A tryptophan in a loop, with a histidine as its neighbor, marked one side of the binding site on this MORN repeat variant from Bacteroidota. The rest of the site comprised a helix bearing both nonpolar and charged side chains, several strands and further loops.

The target sequence was: MESFLLKGENGYIKVELEQVFDFPNGTSHWGGYDVKTNIEIKSGNFKVNSSFYTSTGEIYLFYNSLKEKNNLLSGQVFYKNHEENTLITLTYDDLGHIVVEGTFSEENQFSNNLDFEFHTDQSYIKYTIKELETIVNKYGGMTGIKDK

The starting design, a minibinder of 74 residues, was: MDEADKLLLEFFRELRRINRGIKGEEHLEEAERRMEEAREEALREAEDEYKDLVEYMYELAMDQYDKLKDKLRQ

In silico complex, binder last:
Amino acid sequence: MESFLLKGENGYIKVELEQVFDFPNGTSHWGGYDVKTNIEIKSGNFKVNSSFYTSTGEIYLFYNSLKEKNNLLSGQVFYKNHEENTLITLTYDDLGHIVVEGTFSEENQFSNNLDFEFHTDQSYIKYTIKELETIVNKYGGMTGIKDK
Amino acid sequence: MDEADKLLLEFFRELRRINRGIKGEEHLEEAERRMEEAREEALREAEDEYKDLVEYMYELAMDQYDKLKDKLRQ
Repeated sequence: MESFLLKGENGYIKVELEQVFDFPNGTSHWGGYDVKTNIEIKSGNFKVNSSFYTSTGEIYLFYNSLKEKNNLLSGQVFYKNHEENTLITLTYDDLGHIVVEGTFSEENQFSNNLDFEFHTDQSYIKYTIKELETIVNKYGGMTGIKDK
Repeated sequence: MDEADKLLLEFFRELRRINRGIKGEEHLEEAERRMEEAREEALREAEDEYKDLVEYMYELAMDQYDKLKDKLRQ
């Protein structure tokens, strides 16, 4: 089961690919393959254990953007899933520190929402990039792996 | 990387490059125009089965543009 971890000193986001649908022949409207995830978020004294839907295409775009900005040590990286209930922004500061912030909303009839923030740096992010690379190597990019 | 993925990734990289150039409110109109031009070119080049992906990637880049615009207005 593939996963990636955005870890910092006082928080983290862990995403596990619980199920990848129709791999390798049935690609997602949102790029790559549709995915159901398990997500865990810790930020200060708040914790989420839940799930959300994404695609390996959305993960691929996040991977490419994160790799680029981490190489530059500047700018912002955005992640959003197609249902718009998981939003993550990483912002590099002048000292090479990274603020991770965003929102997670429950999908069902409940109105529960967590706005989260924690801090990290490139020494943590390099492992996240390696984990994302493993996912991308397996599931490909926006068009999946069905092309010859 | 196949040709379709290369086209799509290069398109998205161009959109991000345009957004990165937004440093003040005076850059917003030109950036939007350039992203629309990039979208039109990508739609002309992409095979029909991938045009929806071009539109989705454009939507993602416009969400980033909108966040930058909102931040500059504050």

All structures and outcomes were computed rather than measured, so each verdict on binding is a prediction from a modeled interface.

The binder met the target mainly through its first and third helices. From the first, D5 hydrogen-bonded to the target loop at M142 and T143, while L9, F12, R16 and R20 followed the target helix from Y60 to K69. From the third, D52, L53, Y56 and M57 faced target H29, W30, E58, L61 and M142, and later residues reached target F78 and K80. Each trial was made on the best design so far, called the reference, and compared with it.

In trial 1, D to E at position 2 made no appreciable difference to predicted binding. The aspartate, in the binder's opening loop, only grazed target T143, and the longer glutamate found no steady partner. The starting design remained the reference.

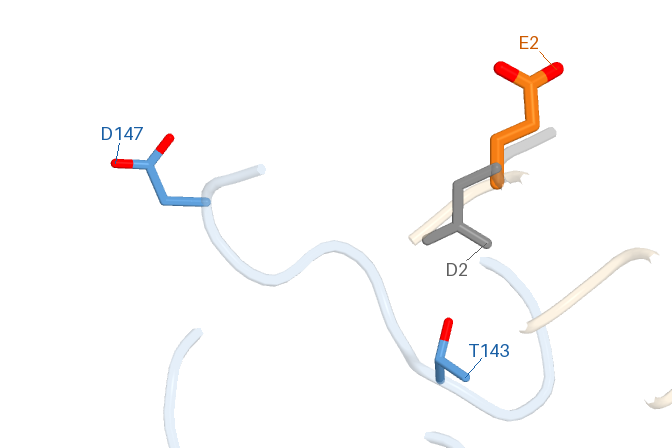
D to E at binder position 2, with the old side chain in gray, the new one in orange, and target T143 and D147 in blue. Each close-up shows one of several predicted models, with close polar atoms joined by dashes; a bond that most other predictions lack is treated as absent in the text.

Trial 2 evaluated R to K at position 20, L to M at position 53 and L to M at position 60, and the result was a looser predicted binder, which was set aside. In the reference, binder R20 formed a salt bridge with target E68, L53 rested against target W30 and M142, and L60 lay on target K80. The replacements were all conservative, yet the variant could not be placed reliably, and the loss could not be assigned to any one of them.

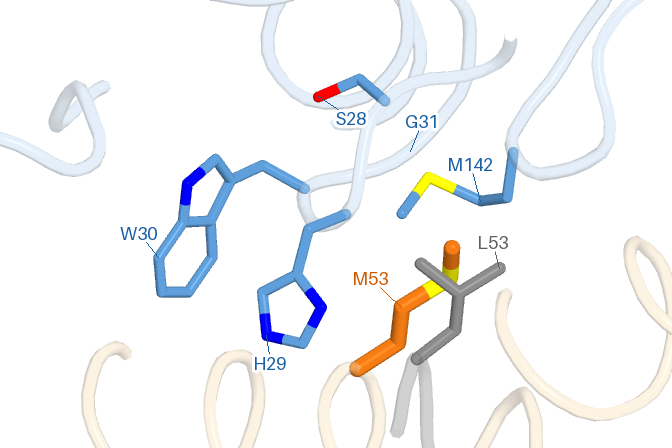
L to M at binder position 53, with target H29, W30 and M142.

Trial 3 concerned K to H at position 71, which left predicted binding essentially unchanged. The lysine, late in the third helix, merely brushed target Q76, so there was apparently little to lose when histidine made no lasting contact. The reference was kept.

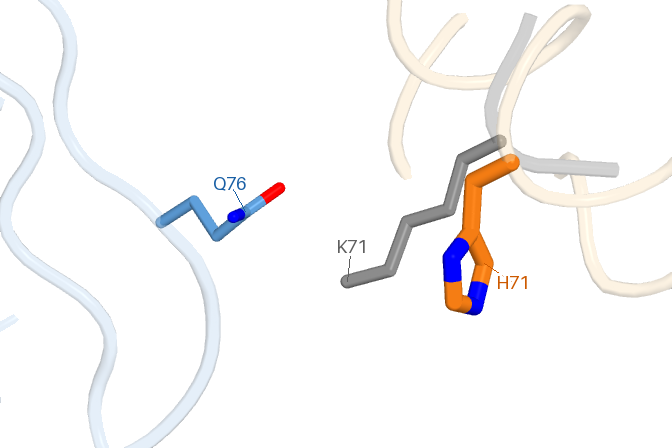
K to H at binder position 71, with target Q76.

Carrying Y to D at position 56, the modeled complex of trial 4 appeared far less stable than the reference. This third-helix tyrosine lay against target W30 and E58 and hydrogen-bonded to the latter. No dependable structure emerged for the variant, but aspartate would remove the ring and bring a negative charge toward the target's glutamate, both plausible costs. Tyrosine stayed.

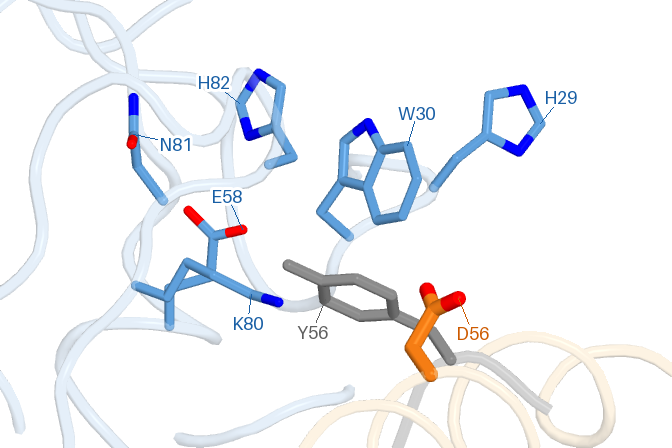
Y to D at binder position 56, with target W30, E58 and H82.

Trial 5 set K to R at position 71 against the reference, and the two were predicted to bind about equally. Arginine turned the lysine's glancing contact with target Q76 into a hydrogen bond, but was not adopted. A peripheral hydrogen bond often gains little, because both partners could otherwise bond to water.

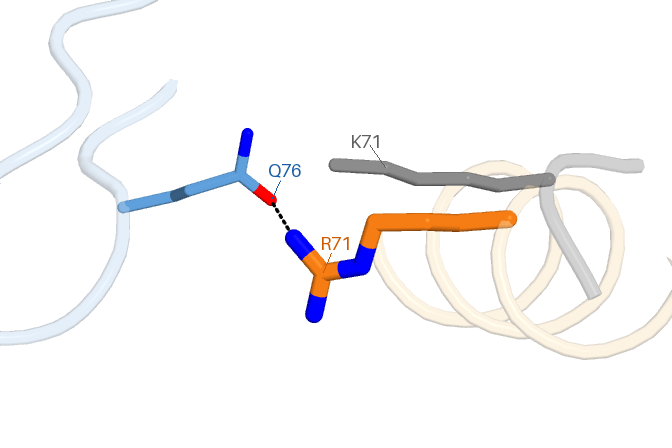
K to R at binder position 71, with target Q76.

For trial 6, Y to F at position 56, the prediction was weaker binding, and the reference stood. Phenylalanine retained a ring but lacked the hydroxyl that had bonded to target E58. This suggested that the bond mattered, although the variant's placement was too uncertain to show what the ring did without it.

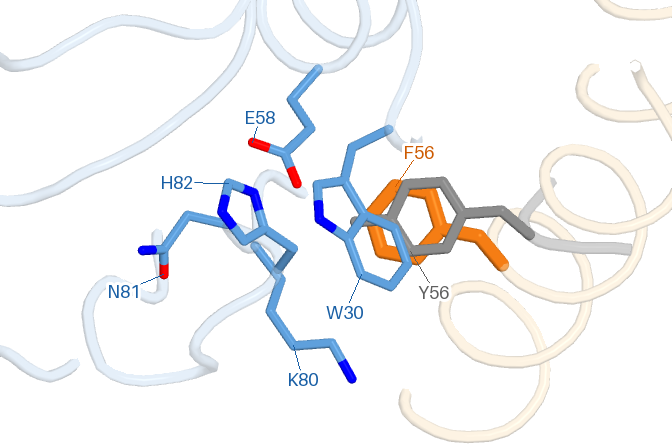
Y to F at binder position 56, with target W30, E58 and H82.

In trial 7, R to Q at position 13 made predicted binding neither stronger nor weaker. The first-helix arginine had only skimmed target N64, and glutamine held no steady contact. The charge seemed dispensable in this setting, but with nothing gained, arginine remained.

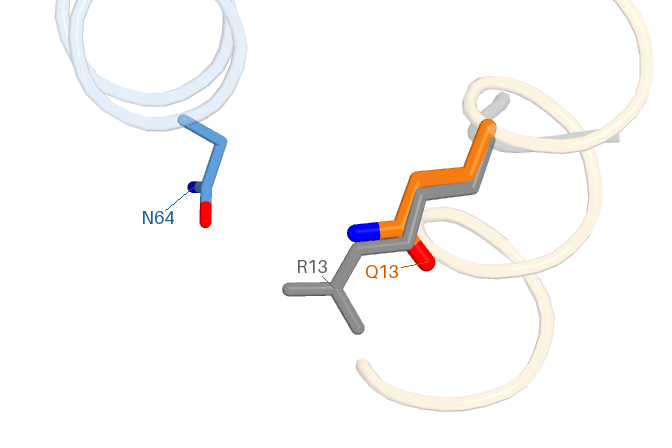
R to Q at binder position 13, with target N64.

Trial 8 examined D to H at position 52, and the result was a far tighter predicted binder. Aspartate, near the start of the third helix, had rested against target H29. Histidine preserved that contact and added a hydrogen bond to the same residue's backbone. The bond, the broader surface of a ring and the removal of a charge that is costly to shield from water may all have contributed. This variant became the reference.

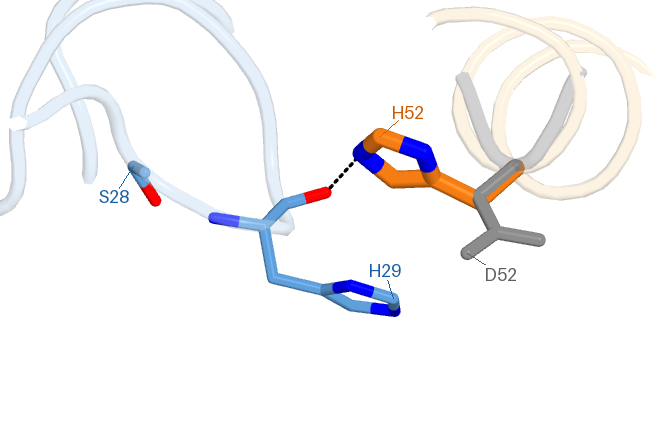
D to H at binder position 52, with target S28 and H29.

Trial 9 turned to Y to E at position 56, which greatly hurt predicted binding and was discarded. The reference tyrosine now touched target H82 as well as W30 and E58. The variant settled into no trustworthy arrangement, but its resemblance to the aspartate result implied that extra length could not make an acid suitable beside target E58.

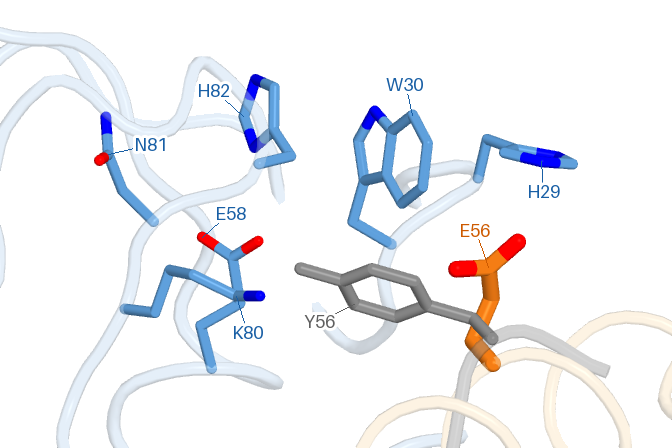
Y to E at binder position 56, with target W30, E58 and H82.

With L to Q at position 60, the modeled complex of trial 10 appeared less stable than the reference. Leucine, midway along the third helix, made only light contact with target L61 and K80, whereas glutamine hydrogen-bonded to the K80 backbone. Binder D63 also ceased to lie near the like charge of target E84. These seemingly favorable changes did not explain the loss, and leucine was retained.

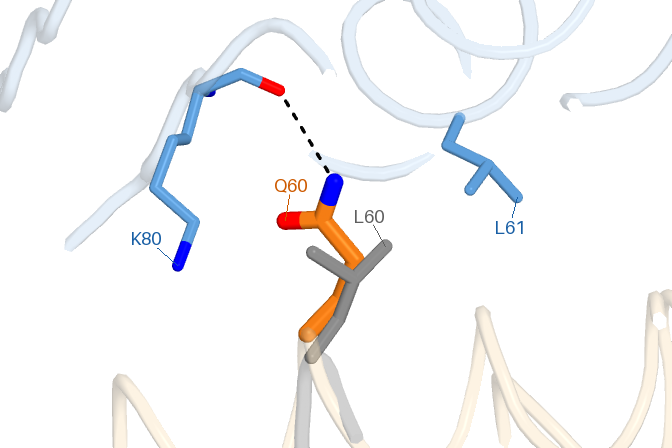
L to Q at binder position 60, with target L61 and K80.

Trial 11 compared E to D at position 49, Y to E at position 50 and Y to T at position 56 with the reference, and the variant was predicted to bind far more weakly. In the binder's loop, E49 had no steady partner, while Y50 leaned on target T143. The variant could not be positioned with confidence and was dropped. Losing the ring at position 56 was a likely cause, though its effect could not be separated from the others.

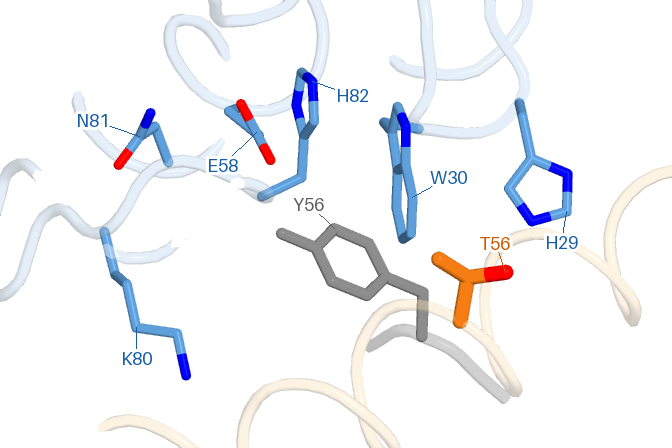
Y to T at binder position 56, with target W30, E58 and H82.

For trial 12, Q to F at position 64, the computed verdict was weaker binding. The third-helix glutamine had lain against target F78. Phenylalanine touched both Q76 and F78 of the target, and binder K67 gained contact with F78 too. The added packing did not account for the outcome, and glutamine stayed.

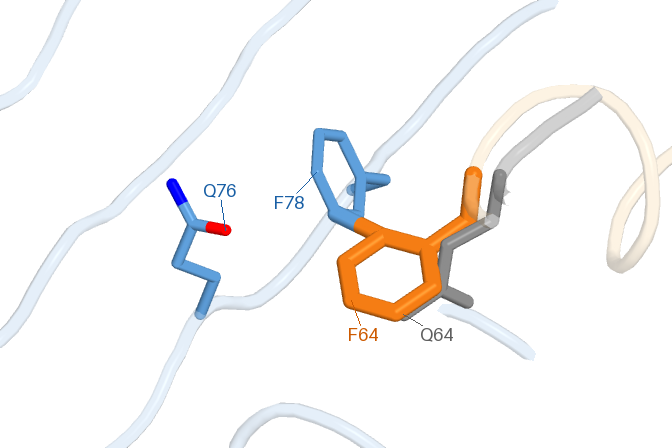
Q to F at binder position 64, with target Q76 and F78.

In trial 13, F to L at position 12, H to P at position 52 and Q to Y at position 64 together made predicted binding far weaker. The smaller leucine scarcely reached target L61, proline gave up the packing and hydrogen bond with target H29, and tyrosine kept the contact with target F78. Binder R16 also lost its hold on target S65 and E68. Both binding helices were thus affected, no single replacement could be blamed, and none was kept.

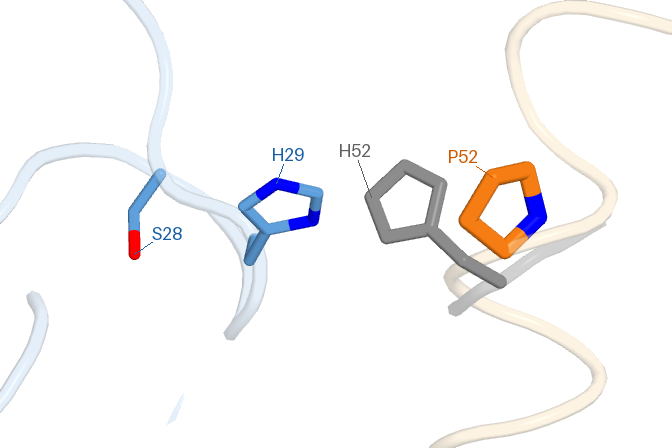
H to P at binder position 52, with target S28 and H29.

The replacement evaluated in trial 14 was R to E at position 16, and it gave a far tighter predicted binder. From the first helix, arginine had hydrogen-bonded to target S65 and formed a salt bridge with target E68. Glutamate kept a bond to S65 and paired instead with target K69, while binder R13 gained a hydrogen bond to target N64.

The new acid lay close to the like charge of target E68, but apparently the benefits outweighed this. One reading was that a binder face bearing R13, R16 and R20 had been too positive for target K69. The variant, now carrying both H52 and E16, became the reference.

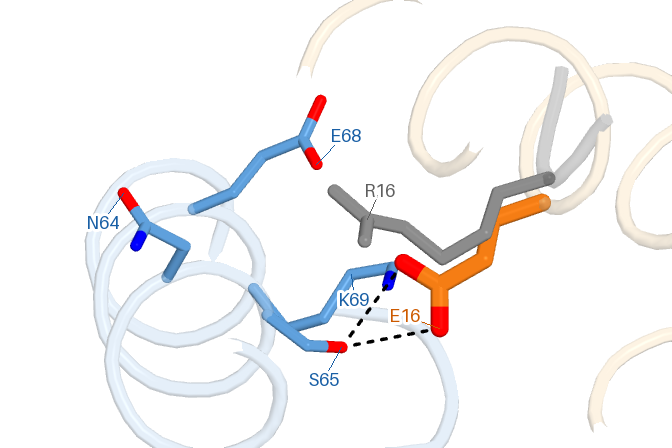
R to E at binder position 16, with target N64, S65, E68 and K69.

Trial 15 revisited Y to F at position 56, which hurt predicted binding in this background too and was not kept. Here the ring could be placed: it still lay against target W30 and E58 and touched M142 instead of H82, but the hydrogen bond to E58 was gone. This supported the inference that aromatic packing supplied only part of what the position needed.

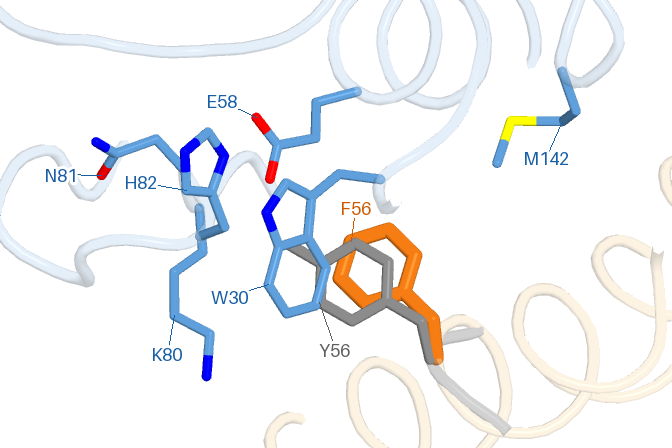
Y to F at binder position 56, with target W30, E58, H82 and M142.

Carrying M to T at position 1, L to M at position 9 and E to H at position 16, the modeled complex of trial 16 appeared less stable than the reference. The previously unengaged first residue made a backbone hydrogen bond to target T143, and methionine added target L61 to the leucine's contacts with Y60 and N64. Histidine, however, lost the salt bridge to target K69 and only grazed S65, and binder L60 came away from target K80. The missing salt bridge was a plausible cause, though not an isolated one. The reference stood.

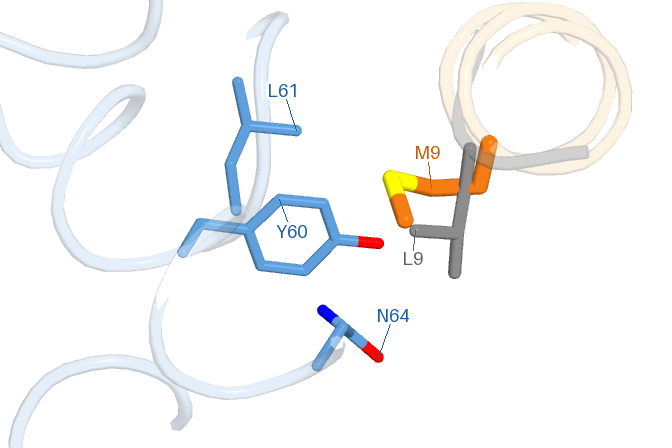
L to M at binder position 9, with target Y60, L61 and N64.

Trial 17 set R to D at position 20, Y to H at position 56 and M to I at position 57 against the reference, and the variant was predicted to bind more tightly. Arginine had sat near the like charge of target K69, whereas aspartate formed a salt bridge with it, touched target G75 and hydrogen-bonded to the backbone of target Q76. Histidine gave up contact with target H82 but still lay against W30 and bonded to E58. Isoleucine, like methionine, met target L61 and M142.

Elsewhere, binder F12 and E16 settled against target S65, and binder R13 paired with target E68. The charge reversal offered the most visible explanation, but the gain belonged to the three replacements jointly, and all were carried forward.

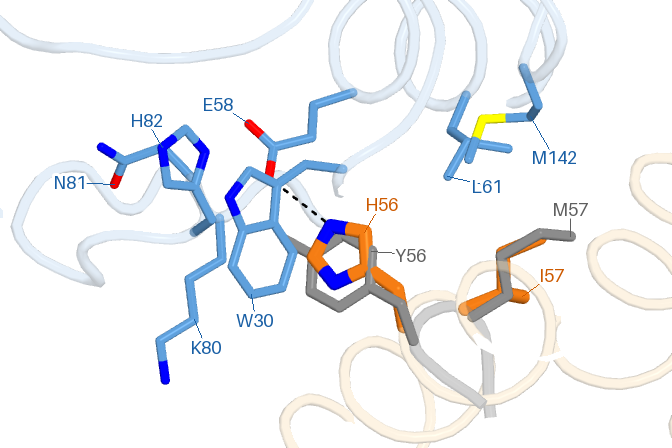
Y to H at binder position 56 and M to I at position 57, with target W30, E58, L61 and M142.

For trial 18, L to Q at position 9, H to P at position 52 and Q to F at position 64, the prediction was weaker binding. Glutamine exchanged the leucine's packing against target Y60 and N64 for a hydrogen bond to Y60. Proline still touched target H29, and phenylalanine touched target Q76 and F78, but the hydrogen bonds to H29 and Q76 disappeared. Binder F12, E16 and D20 also lost packing against target S65, K69 and G75, respectively. The cost could not be divided among the replacements, and none was adopted.

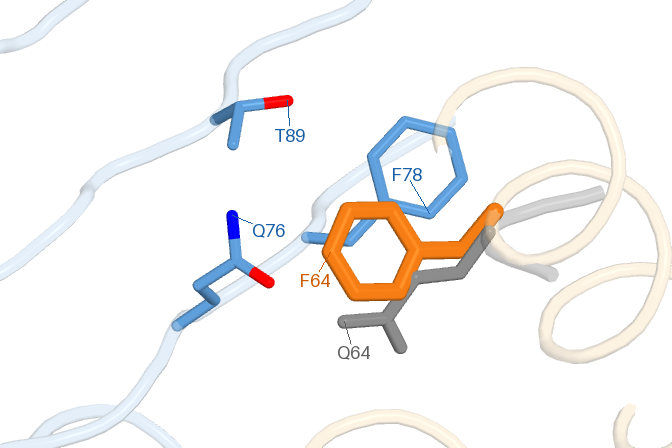
Q to F at binder position 64, with target Q76, F78 and T89.

The best design overall was that of trial 17, which differed from the start in carrying E16, D20, H52, H56 and I57. Its interface was modeled with confidence, and it was predicted to bind far better than the starting design.

Its sequence was: MDEADKLLLEFFRELERINDGIKGEEHLEEAERRMEEAREEALREAEDEYKHLVEHIYELAMDQYDKLKDKLRQ

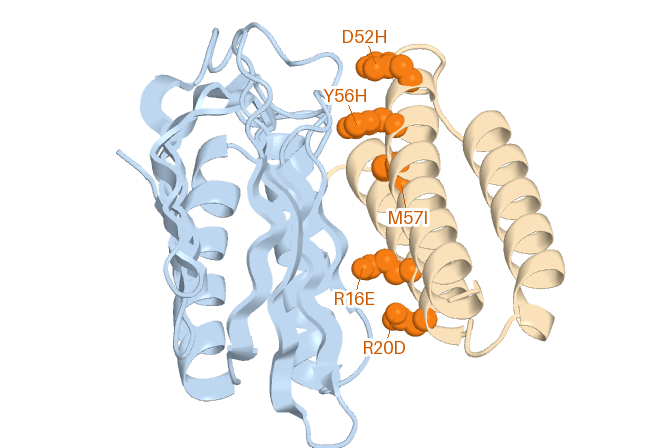
The whole final complex, with the target in pale blue, the binder in pale orange and the side chains that differ from the start as orange spheres.

The predictions favored, first, a histidine at binder position 52 that bonded to the backbone of target H29, and a glutamate at position 16 that engaged target S65 and K69. Each gave a large predicted gain as a single replacement. Aspartate at position 20 suited the same lysine, though it was tested only in combination. At position 56, they favored a ring that could both lie against target W30 and donate a hydrogen bond to target E58, as tyrosine and histidine did.

Around these positions, the best design kept nonpolar side chains at 9, 12, 53 and 57 against target Y60, L61, W30 and M142. Binder D5 bonded to the target loop at T143, and binder D63 paired with target K80, although neither was varied. Leucine was preferred to glutamine at position 60, and glutamine to phenylalanine at 64, while the replacements tried at 2, 13 and 71 mattered little. The predictions weighed most clearly against an acid at position 56 and, less severely, against a ring there with no hydrogen-bond donor. They also disfavored positive charge facing target K69 and, on the evidence of combined replacements only, proline at position 52.